Side-chain edits in a minibinder against a family 4 glycosyltransferase

The target is a glycosyltransferase family 4 protein from the Terrabacteria group.

Target sequence: MIADKWSLEKDSYILFLGRIVPEKGVHYLIEAFKRLDTDKKLVIAGGASDSAEYYESIKQAATGDQRIILTGFIEGRELEELYSNAYIYVLPSDLEGMPMSLLEALAYGCCCLTSNIAECADVLCDESGMMHGVTFRHGDVNDLADKLGELLVDVGKVRKIKTGAAGYITGRYSWDKVVQATLKLYRGADK

Starting sequence of the 65-residue binder: MSLLLEQAIEFVGFLARLAARGKLSREELYRQLEEVERYFEEHVDDEEEREIVRRVVREVRERFQ

The two are predicted to dock like this:
């Protein structure tokens, strides 16, 4: 129960969930969040994976702001509770293959704010060009802070996006898309 | 372990979690698992990686049979 463990209630927090590695851009999110005047918590759920130095830098960046919670690795019921009760979910990545945590967040009905990298934006954009989430310019902490601030006050917009999220993403994921995204990363790594 | 194998394991885990919560039907779960397994059988030369995928897919199938 996330309420007992971290004193979290429905809509009381902004969520990041995933491996805490440099390409996920958690450092942008922390910097942007610290600029905001809000009572909501920032929940950073995930483990260091094989980036212990980066994880330590994230802990250092979070120091001094008691609104920021680092949970460590989360799975099972707690993972479901975190997605289901988040006010917004944020994926501030510089680089993604197929962003599985974004797909999962949408399936649980999250209002998603992602960087505008193609792999995230393509998940959010339907065939008609309608967006089922919000994007910020990748690497741009000022734009991330602006988008966060807007969503924190526009509860109606957040609610509308949440209501449509699960219905939108259902059936829109496939192994072929994962392969294509992975191959694109191989080509990018060659540069 | 190759990046593609890592992505396959993550994707299979994602599918299993959705199915466990009733957000993915068993029929669709099995169809997606078959696509992953077929890809590795047809396009991946590394037998160890193919065997890992077979095992992971089998474990998920058995969980939901």
């Amino acid at each position: 129960m996330i309420a007992d463990k971290w004193s979290l209630e429905k809509d009381s927090y902004i969520l990041f969930l995933g491996r805490i590695v440099p390409e996920k851009g958690v450092h942008y999110l922390i910097e942007a969040f610290k600029r905001l005047d809000t009572d909501k918590k920032l929940v950073i759920a995930g483990g260091a994976s094989d980036s212990a130095e980066y994880y330590e830098s994230i802990k250092q960046a979070a120091t001094g702001d008691q609104r920021i919670i680092l949970t460590g690795f989360i799975e099972g019921r707690e993972l479901e509770e975190l997605y289901s009760n988040a006010y917004i979910y944020v994926l501030p990545s510089d680089l993604e293959g197929m962003p599985m945590s974004l797909l999962e967040a949408l399936a649980y009905g999250c209002c998603c704010l992602t960087s505008n990298i193609a792999e995230c934006a393509d998940v959010l954009c339907d065939e008609s060009g309608m967006m089922h989430g919000v994007t910020f310019r990748h690497g741009d902490v000022n734009d991330l802070a602006d988008k966060l601030g807007e969503l924190l006050v526009d509860v109606g917009k957040v609610r509308k996006i949440k209501t449509g999220a699960a219905g939108y993403i259902t059936g829109r994921y496939s192994w072929d898309k994962v392969v294509q995204a992975t191959l694109k990363l191989y080509r990018g790594a060659d540069k | 372990m190759s990046l593609l194998l890592e992505q396959a394991i993550e994707f299979v885990g994602f599918l299993a979690r959705l199915a466990a919560r009733g957000k993915l039907s068993r029929e669709e779960l099995y169809r997606q698992l078959e696509e992953v397994e077929r890809y590795f059988e047809e396009h991946v030369d590394d037998e160890e990686e193919r065997e890992i995928v077979r095992r992971v897919v089998r474990e998920v199938r058995e969980r939901f049979q």

Every structure and outcome here is a computed prediction, not a laboratory measurement.

The first round makes the binder edit Q7W, which is predicted to destabilize the complex severely. Gln7, on helix 1, only brushes a target patch that includes Gly97, Met98, Met100, Val178 and Thr182. With tryptophan there, the binder can no longer be placed reliably. The large, rigid indole probably does not fit a space that admits a slender amide. The starting design remains the template, the best design so far and the basis for the next edits.

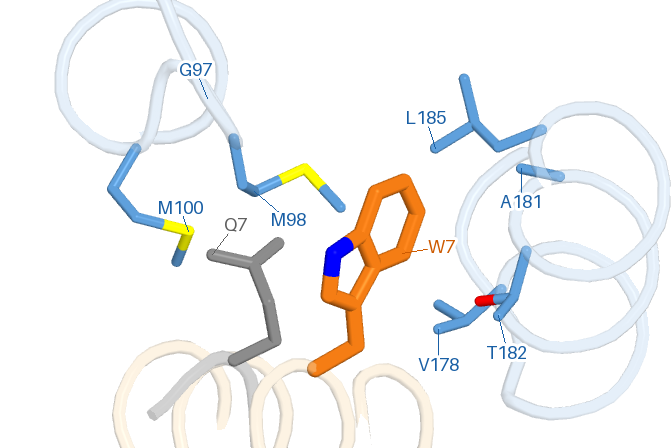
Q7W is shown near target Gly97, Met98, Met100, Val178 and Thr182, with the old side chain gray, the new one orange and target residues blue. The close-ups each come from a single predicted structure, whose polar contacts are dashed; the text counts only contacts that most of the models share.

Round 2 tries Q7N/K23Q, and predicted affinity decreases. The shorter Asn7 forms a hydrogen bond to the target's Thr182. In the binder's loop, Gln23 bonds to the backbone of target Ala107, which lysine only grazed, and binder Arg21 gains a salt bridge to target Glu104. These added contacts do not explain the decline, and neither edit can be blamed alone. Both are discarded.

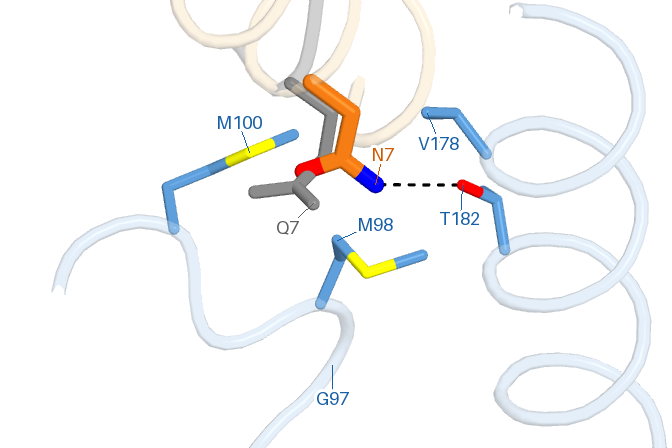
Q7N is shown with target Gly97, Met98, Met100, Val178 and Thr182.

With L4Y in round 3, the design is predicted to bind more weakly. Leu4, early in helix 1, rests against the target's Trp175 and Thr182, and its backbone forms a hydrogen bond to Tyr186. Tyrosine lies against Thr182 and Tyr186 but gives up both that bond and the Trp175 contact. Those losses seem to outweigh a new contact between binder Leu18 and target Ala107. Leucine stays.

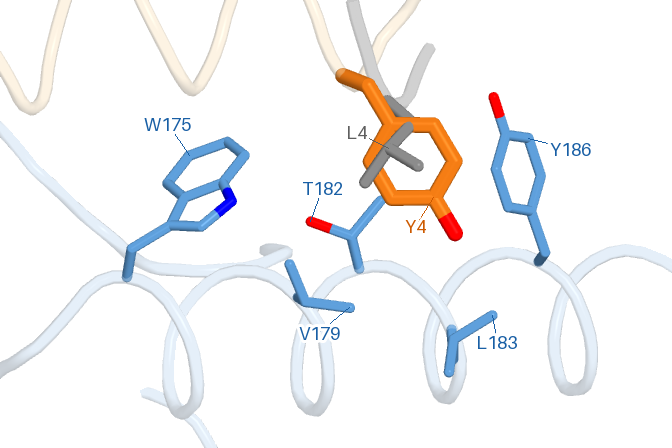
L4Y appears beside target Trp175, Val179, Thr182, Leu183 and Tyr186.

Round 4 combines Q7E/V36I, and predicted binding is reduced. Glu7 settles against the target's Thr182, while Ile36 on helix 2 meets Trp175 as valine did. Binder Leu3 loses touch with target Leu185. Placing a charge in a largely nonpolar patch may be costly, although the extra bulk at position 36 could also contribute. The template stands.

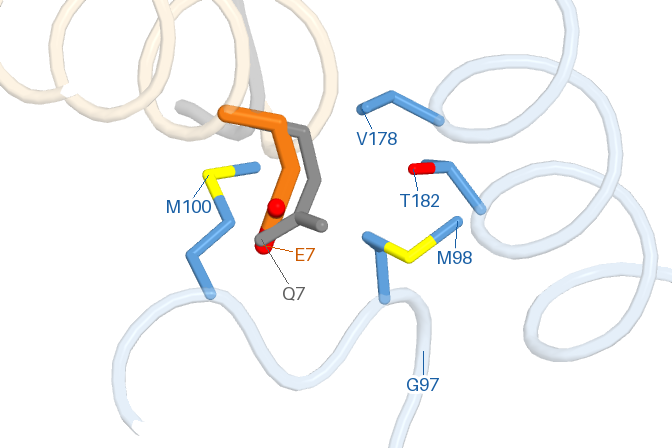
Q7E is shown among target Gly97, Met98, Met100, Val178 and Thr182.

Round 5 introduces E10L/E37R, and predicted affinity increases. Leu10 on helix 1 lies against the target's Met100, as glutamate did, while position 37 on helix 2 has no lasting target contact in either form. Nearby contacts shift: binder Gln7, Phe11 and Phe14 gain target Trp175, Tyr173 and Ala107, respectively, while binder Leu3, Leu4 and Phe14 lose Leu185, Thr182 and Glu104. Leucine may suit the nonpolar methionine, or arginine may ease repulsion along the binder's glutamate-rich helix, but the effects are not separated. Both edits enter the template.

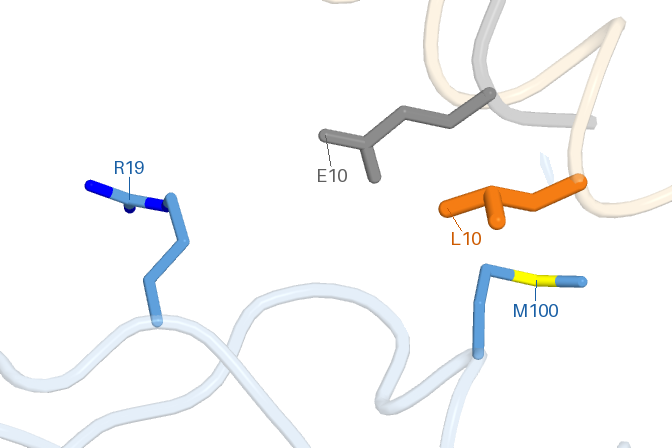
E10L is shown with target Arg19 and Met100.

In round 6, Q7K/L24Y/Y39E is predicted to destabilize the complex greatly. In the template, Gln7 touches the target's Trp175, Tyr39 on helix 2 covers Trp175 and Val179, and loop residue Leu24 has no consistent target partner. The variant has no dependable bound arrangement. Two new charges beside the target's tryptophan, together with the loss of an aromatic ring, are a plausible cause. None of the edits is kept.

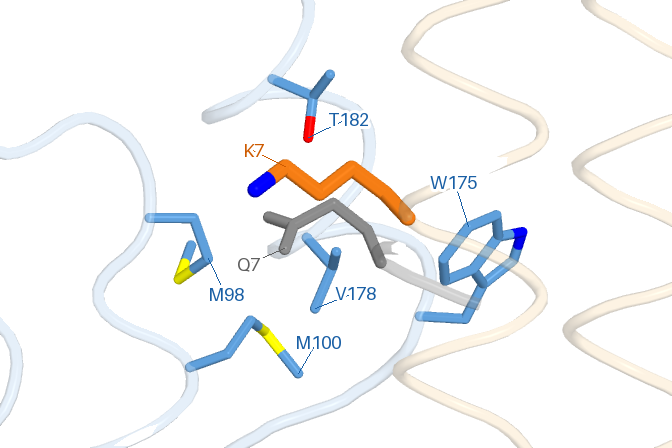
Q7K appears with target Met98, Met100, Trp175, Val178 and Thr182.

E35D, in round 7, leaves predicted binding essentially unchanged. Both acids on helix 2 only skim the target's Trp175, so removing a methylene while keeping the charge apparently matters little. Binder Leu4 regains target Thr182 without a clear benefit, and the template retains Glu35.

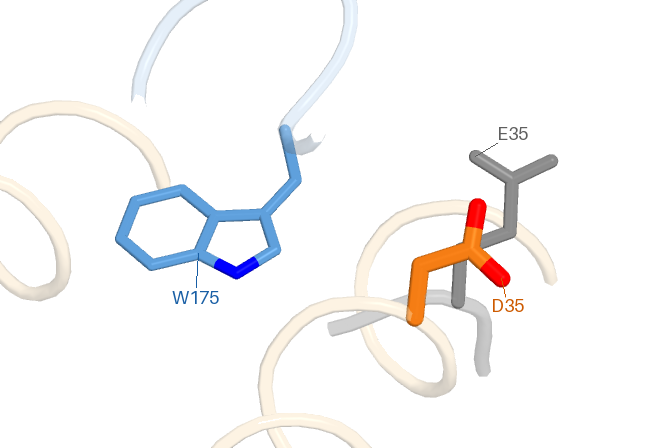
E35D is shown beside target Trp175.

Round 8 pairs Q7M/F11L, and predicted affinity falls sharply. Phe11 sits in the middle of helix 1, surrounded by the target's Met100, Tyr173, Ser174, Trp175 and Val178, and Gln7 touches the same tryptophan. No convincing placement emerges for the variant. Leucine is nonpolar but may be too small to replace the broad phenyl ring, though the loss of the amide at position 7 could matter as well. The template is unaltered.

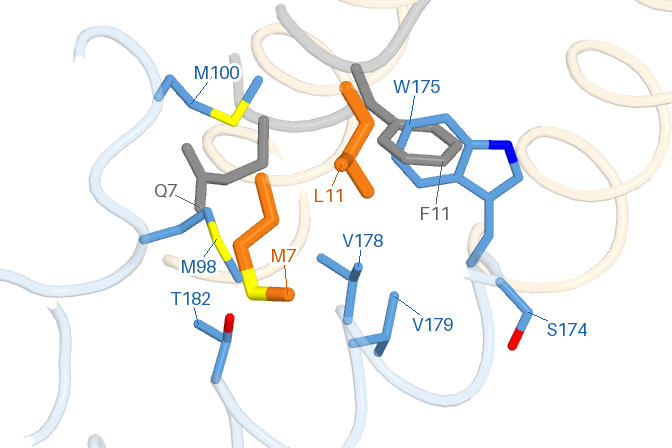
Q7M/F11L is shown with target Met98, Met100, Ser174, Trp175 and Val178.

The round 9 variant, L4R/F11M, is predicted to bind far more weakly. It puts a charge where Leu4 meets the target's Trp175, and a flexible thioether where Phe11 fills the site between Met100 and Trp175. Its position on the target is too uncertain for new contacts to be read. Either edit could disrupt the nonpolar cluster around the tryptophan, and both are dropped.

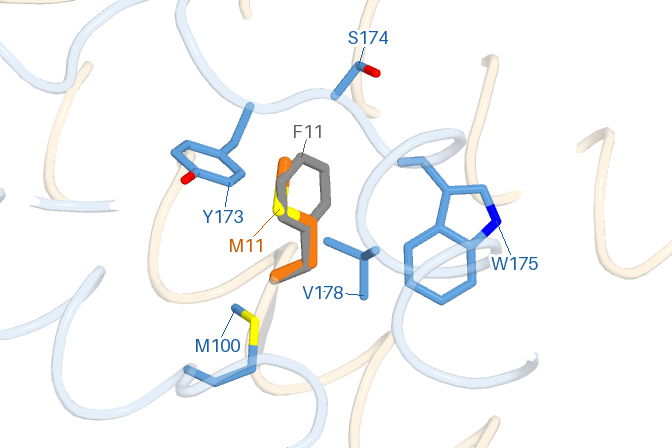
F11M is shown with the variant laid onto the template's pose, near target Met100, Tyr173, Ser174, Trp175 and Val178.

Round 10 makes Q7V/R21Q/V36F, and predicted binding is greatly reduced. The template's Arg21, at the end of helix 1, forms hydrogen bonds to the backbone of target Ala107 and Tyr108 and lies along Tyr108 and Ala166. Binder Gln7 and Val36 both meet target Trp175. The variant yields no trustworthy geometry, so the causes remain conjecture: glutamine lacks arginine's reach and charge, valine is a poor helix former, and phenylalanine may crowd the tryptophan. The template stands.

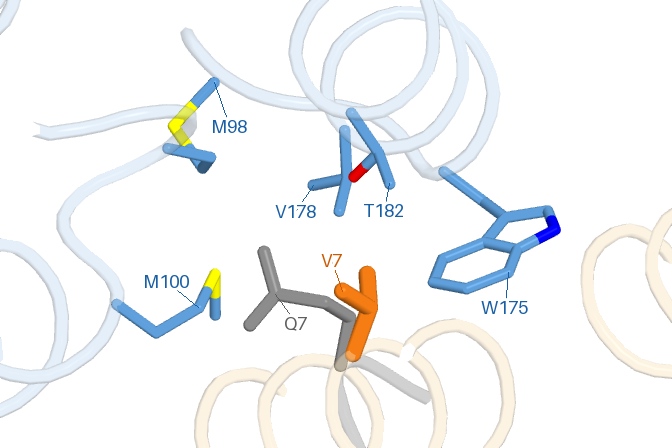
Q7V is shown with the variant laid onto the template's pose, near target Met98, Met100, Trp175, Val178 and Thr182.

In round 11, E59R is predicted to stabilize the complex. Position 59 lies on helix 3, where neither side chain holds a contact with the target. Binder Leu4 recovers target Thr182, but that also happens in round 7 without benefit, so the contacts do not account for the gain. The charge reversal may act indirectly, through the binder's fold or overall electrostatics. Arg59 joins the template.

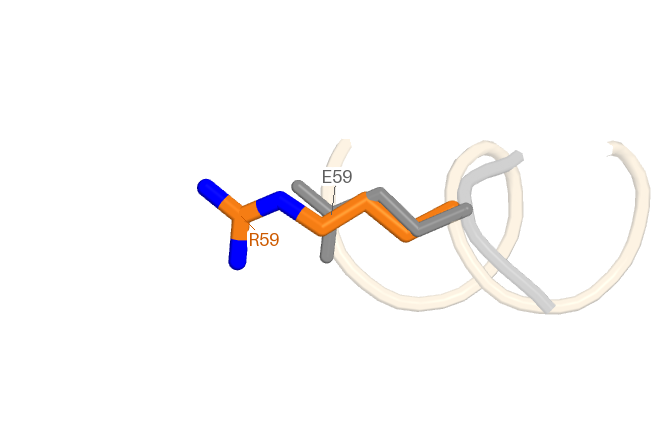
E59R is shown with no target residue close enough to draw.

Round 12 tests L3Y/L18M/K23R, and predicted affinity decreases steeply. Tyr3 keeps leucine's contacts with the target's Thr182 and Tyr186, adds Leu185 and bonds to the Gly97 backbone. Met18, also on helix 1, touches target Ala107 as leucine did. Arg23 trades lysine's contacts with target Ala166, Gly167 and Thr170 for contact with Ala107 and a bond to its backbone. Elsewhere, binder Leu10 leaves target Met100, binder Phe14 exchanges Ala107 and Ile169 for Glu104, and binder Arg21 pairs with target Glu80. The changes suggest a less favorable seating of helix 1, without singling out an edit. All three are rejected.

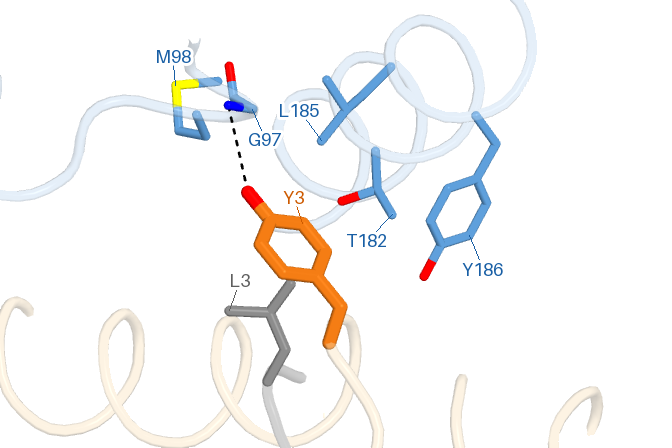
L3Y appears with target Gly97, Met98, Thr182, Leu185 and Tyr186.

With L10E/K23Q/E35D in round 13, the design is predicted to bind more tightly. The restored Glu10 makes only glancing contact with the target's Met100, and Asp35 stays at the fringe of Trp175. Gln23 leaves the target patch around Ala166 to form a hydrogen bond with the Ala107 backbone. Binder Leu3 regains target Leu185, and Leu4 its backbone bond to Tyr186. Binder Phe14 exchanges target Ala107 and Ile169 for Glu104, and Phe11 loses Tyr173. Firmer anchoring at both ends of helix 1 may help. However, E35D alone is neutral and K23Q belongs to a losing pair in round 2, so the gain can be assigned only to the combination, which becomes the template.

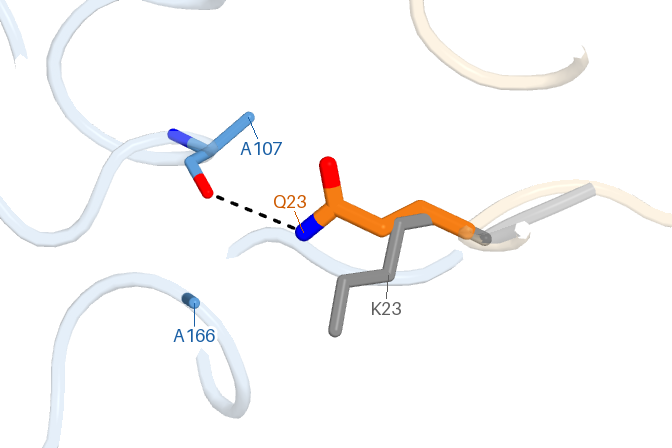
K23Q is shown with the old binder laid onto the new pose, near target Ala107 and Ala166.

Round 14 applies E34Q/R61E, and predicted affinity stays about level. These positions, on helices 2 and 3, form no persistent contact with the target before or after the edits, which fits the lack of effect. The pair is not carried forward.

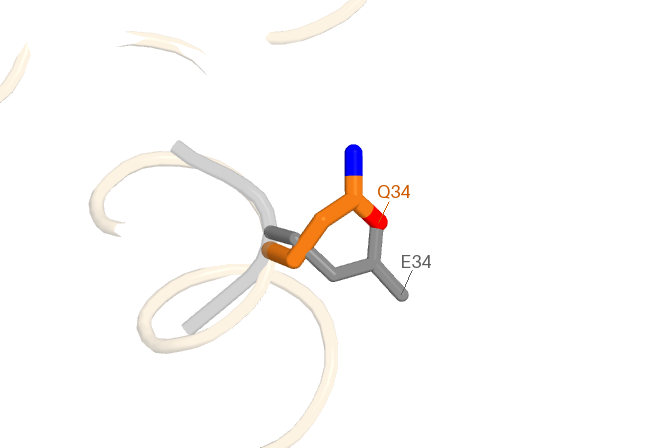
E34Q is shown with no target residue within drawing distance.

In round 15, E10L/F40L is predicted to destabilize the complex markedly. Leu10 closes onto the target's Met100, and Leu40 on helix 2 still reaches Trp175. Binder Gln7 gains a bond to target Thr182, and Phe14 gains Ala107 and Ile169. The start of helix 1 loosens, however: Leu3 loses target Leu185, and Leu4 loses Trp175 and its bond to Tyr186. Because E10L is part of a gain in round 5, the missing ring at position 40 is a natural suspect, but its reversal is part of a gain in round 13, so Leu10 may share the blame. Neither edit is kept.

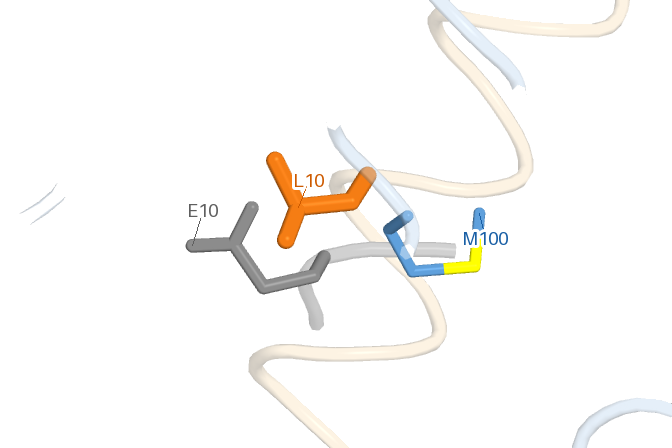
E10L is shown beside target Met100.

Round 16 brings A8S/L15V/Q32L, and the design is predicted to bind much more weakly. In the template, Ala8 and Leu15 on helix 1 touch the target's Trp175 and Tyr173, respectively, and Gln32 on helix 2 bonds to the Tyr173 backbone. The variant sits differently: Ser8 bonds to target Tyr186, Val15 grazes Val179, and Leu32 rests on Val179 and Leu183. Leucine's side chain cannot make glutamine's hydrogen bond, and that loss, along with altered nonpolar contacts, probably frees the binder to shift. The template stands.

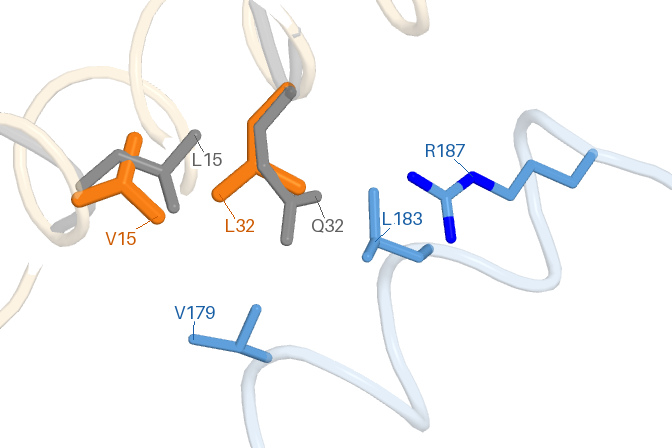
L15V/Q32L is shown with the old binder laid onto the new pose, near target Val179, Leu183 and Arg187.

The best design overall is the template from round 13: MSLLLEQAIEFVGFLARLAARGQLSREELYRQLEDVRRYFEEHVDDEEEREIVRRVVRRVRERFQ

It differs from the start by K23Q/E35D/E37R/E59R, position 10 having returned to glutamate. Its interface is modelled with confidence, and it is predicted to bind far more tightly than the starting design, although only Gln23 among the new residues makes a firm target contact.

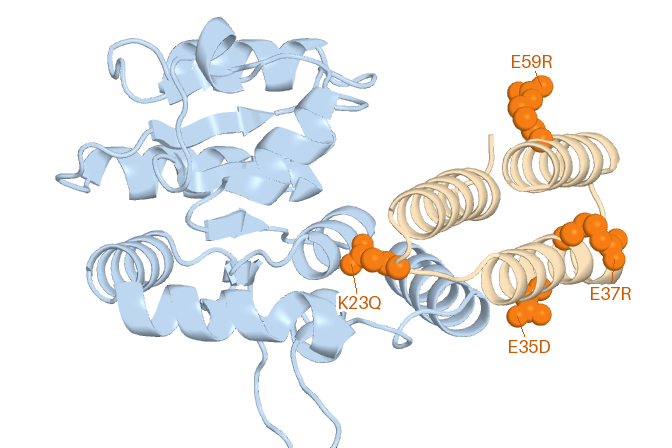
The whole final complex is shown with the target pale blue, the binder pale orange and the side chains that differ from the start as orange spheres.

The predictions favor a binder that surrounds the target's Trp175 with nonpolar side chains: aliphatic Leu4 and Val36, small Ala8, and aromatic Phe11, Tyr39 and Phe40. Binder Phe14, Leu15 and Leu18 extend this surface over target Tyr173, while Leu3 covers Thr182, Leu185 and Tyr186. Around that core, neutral amides meet the target's backbone, with binder Gln7 bonding to Met98, Gln23 to Ala107 and Gln32 to Tyr173. Binder Arg17 and Arg21 supply positive charge for target Glu104. Away from the interface, arginine is favored over glutamate at position 59, and possibly at 37.

The predictions argue against bulky aromatics at binder positions 4 and 7, and every tested replacement of Gln7 belongs to a design with lower predicted affinity. With less certainty, since the edits come in groups, they also advise against placing new charges beside the target's Trp175, removing the rings at binder positions 11, 39 and 40, or changing Ala8, Leu15 and Gln32 together.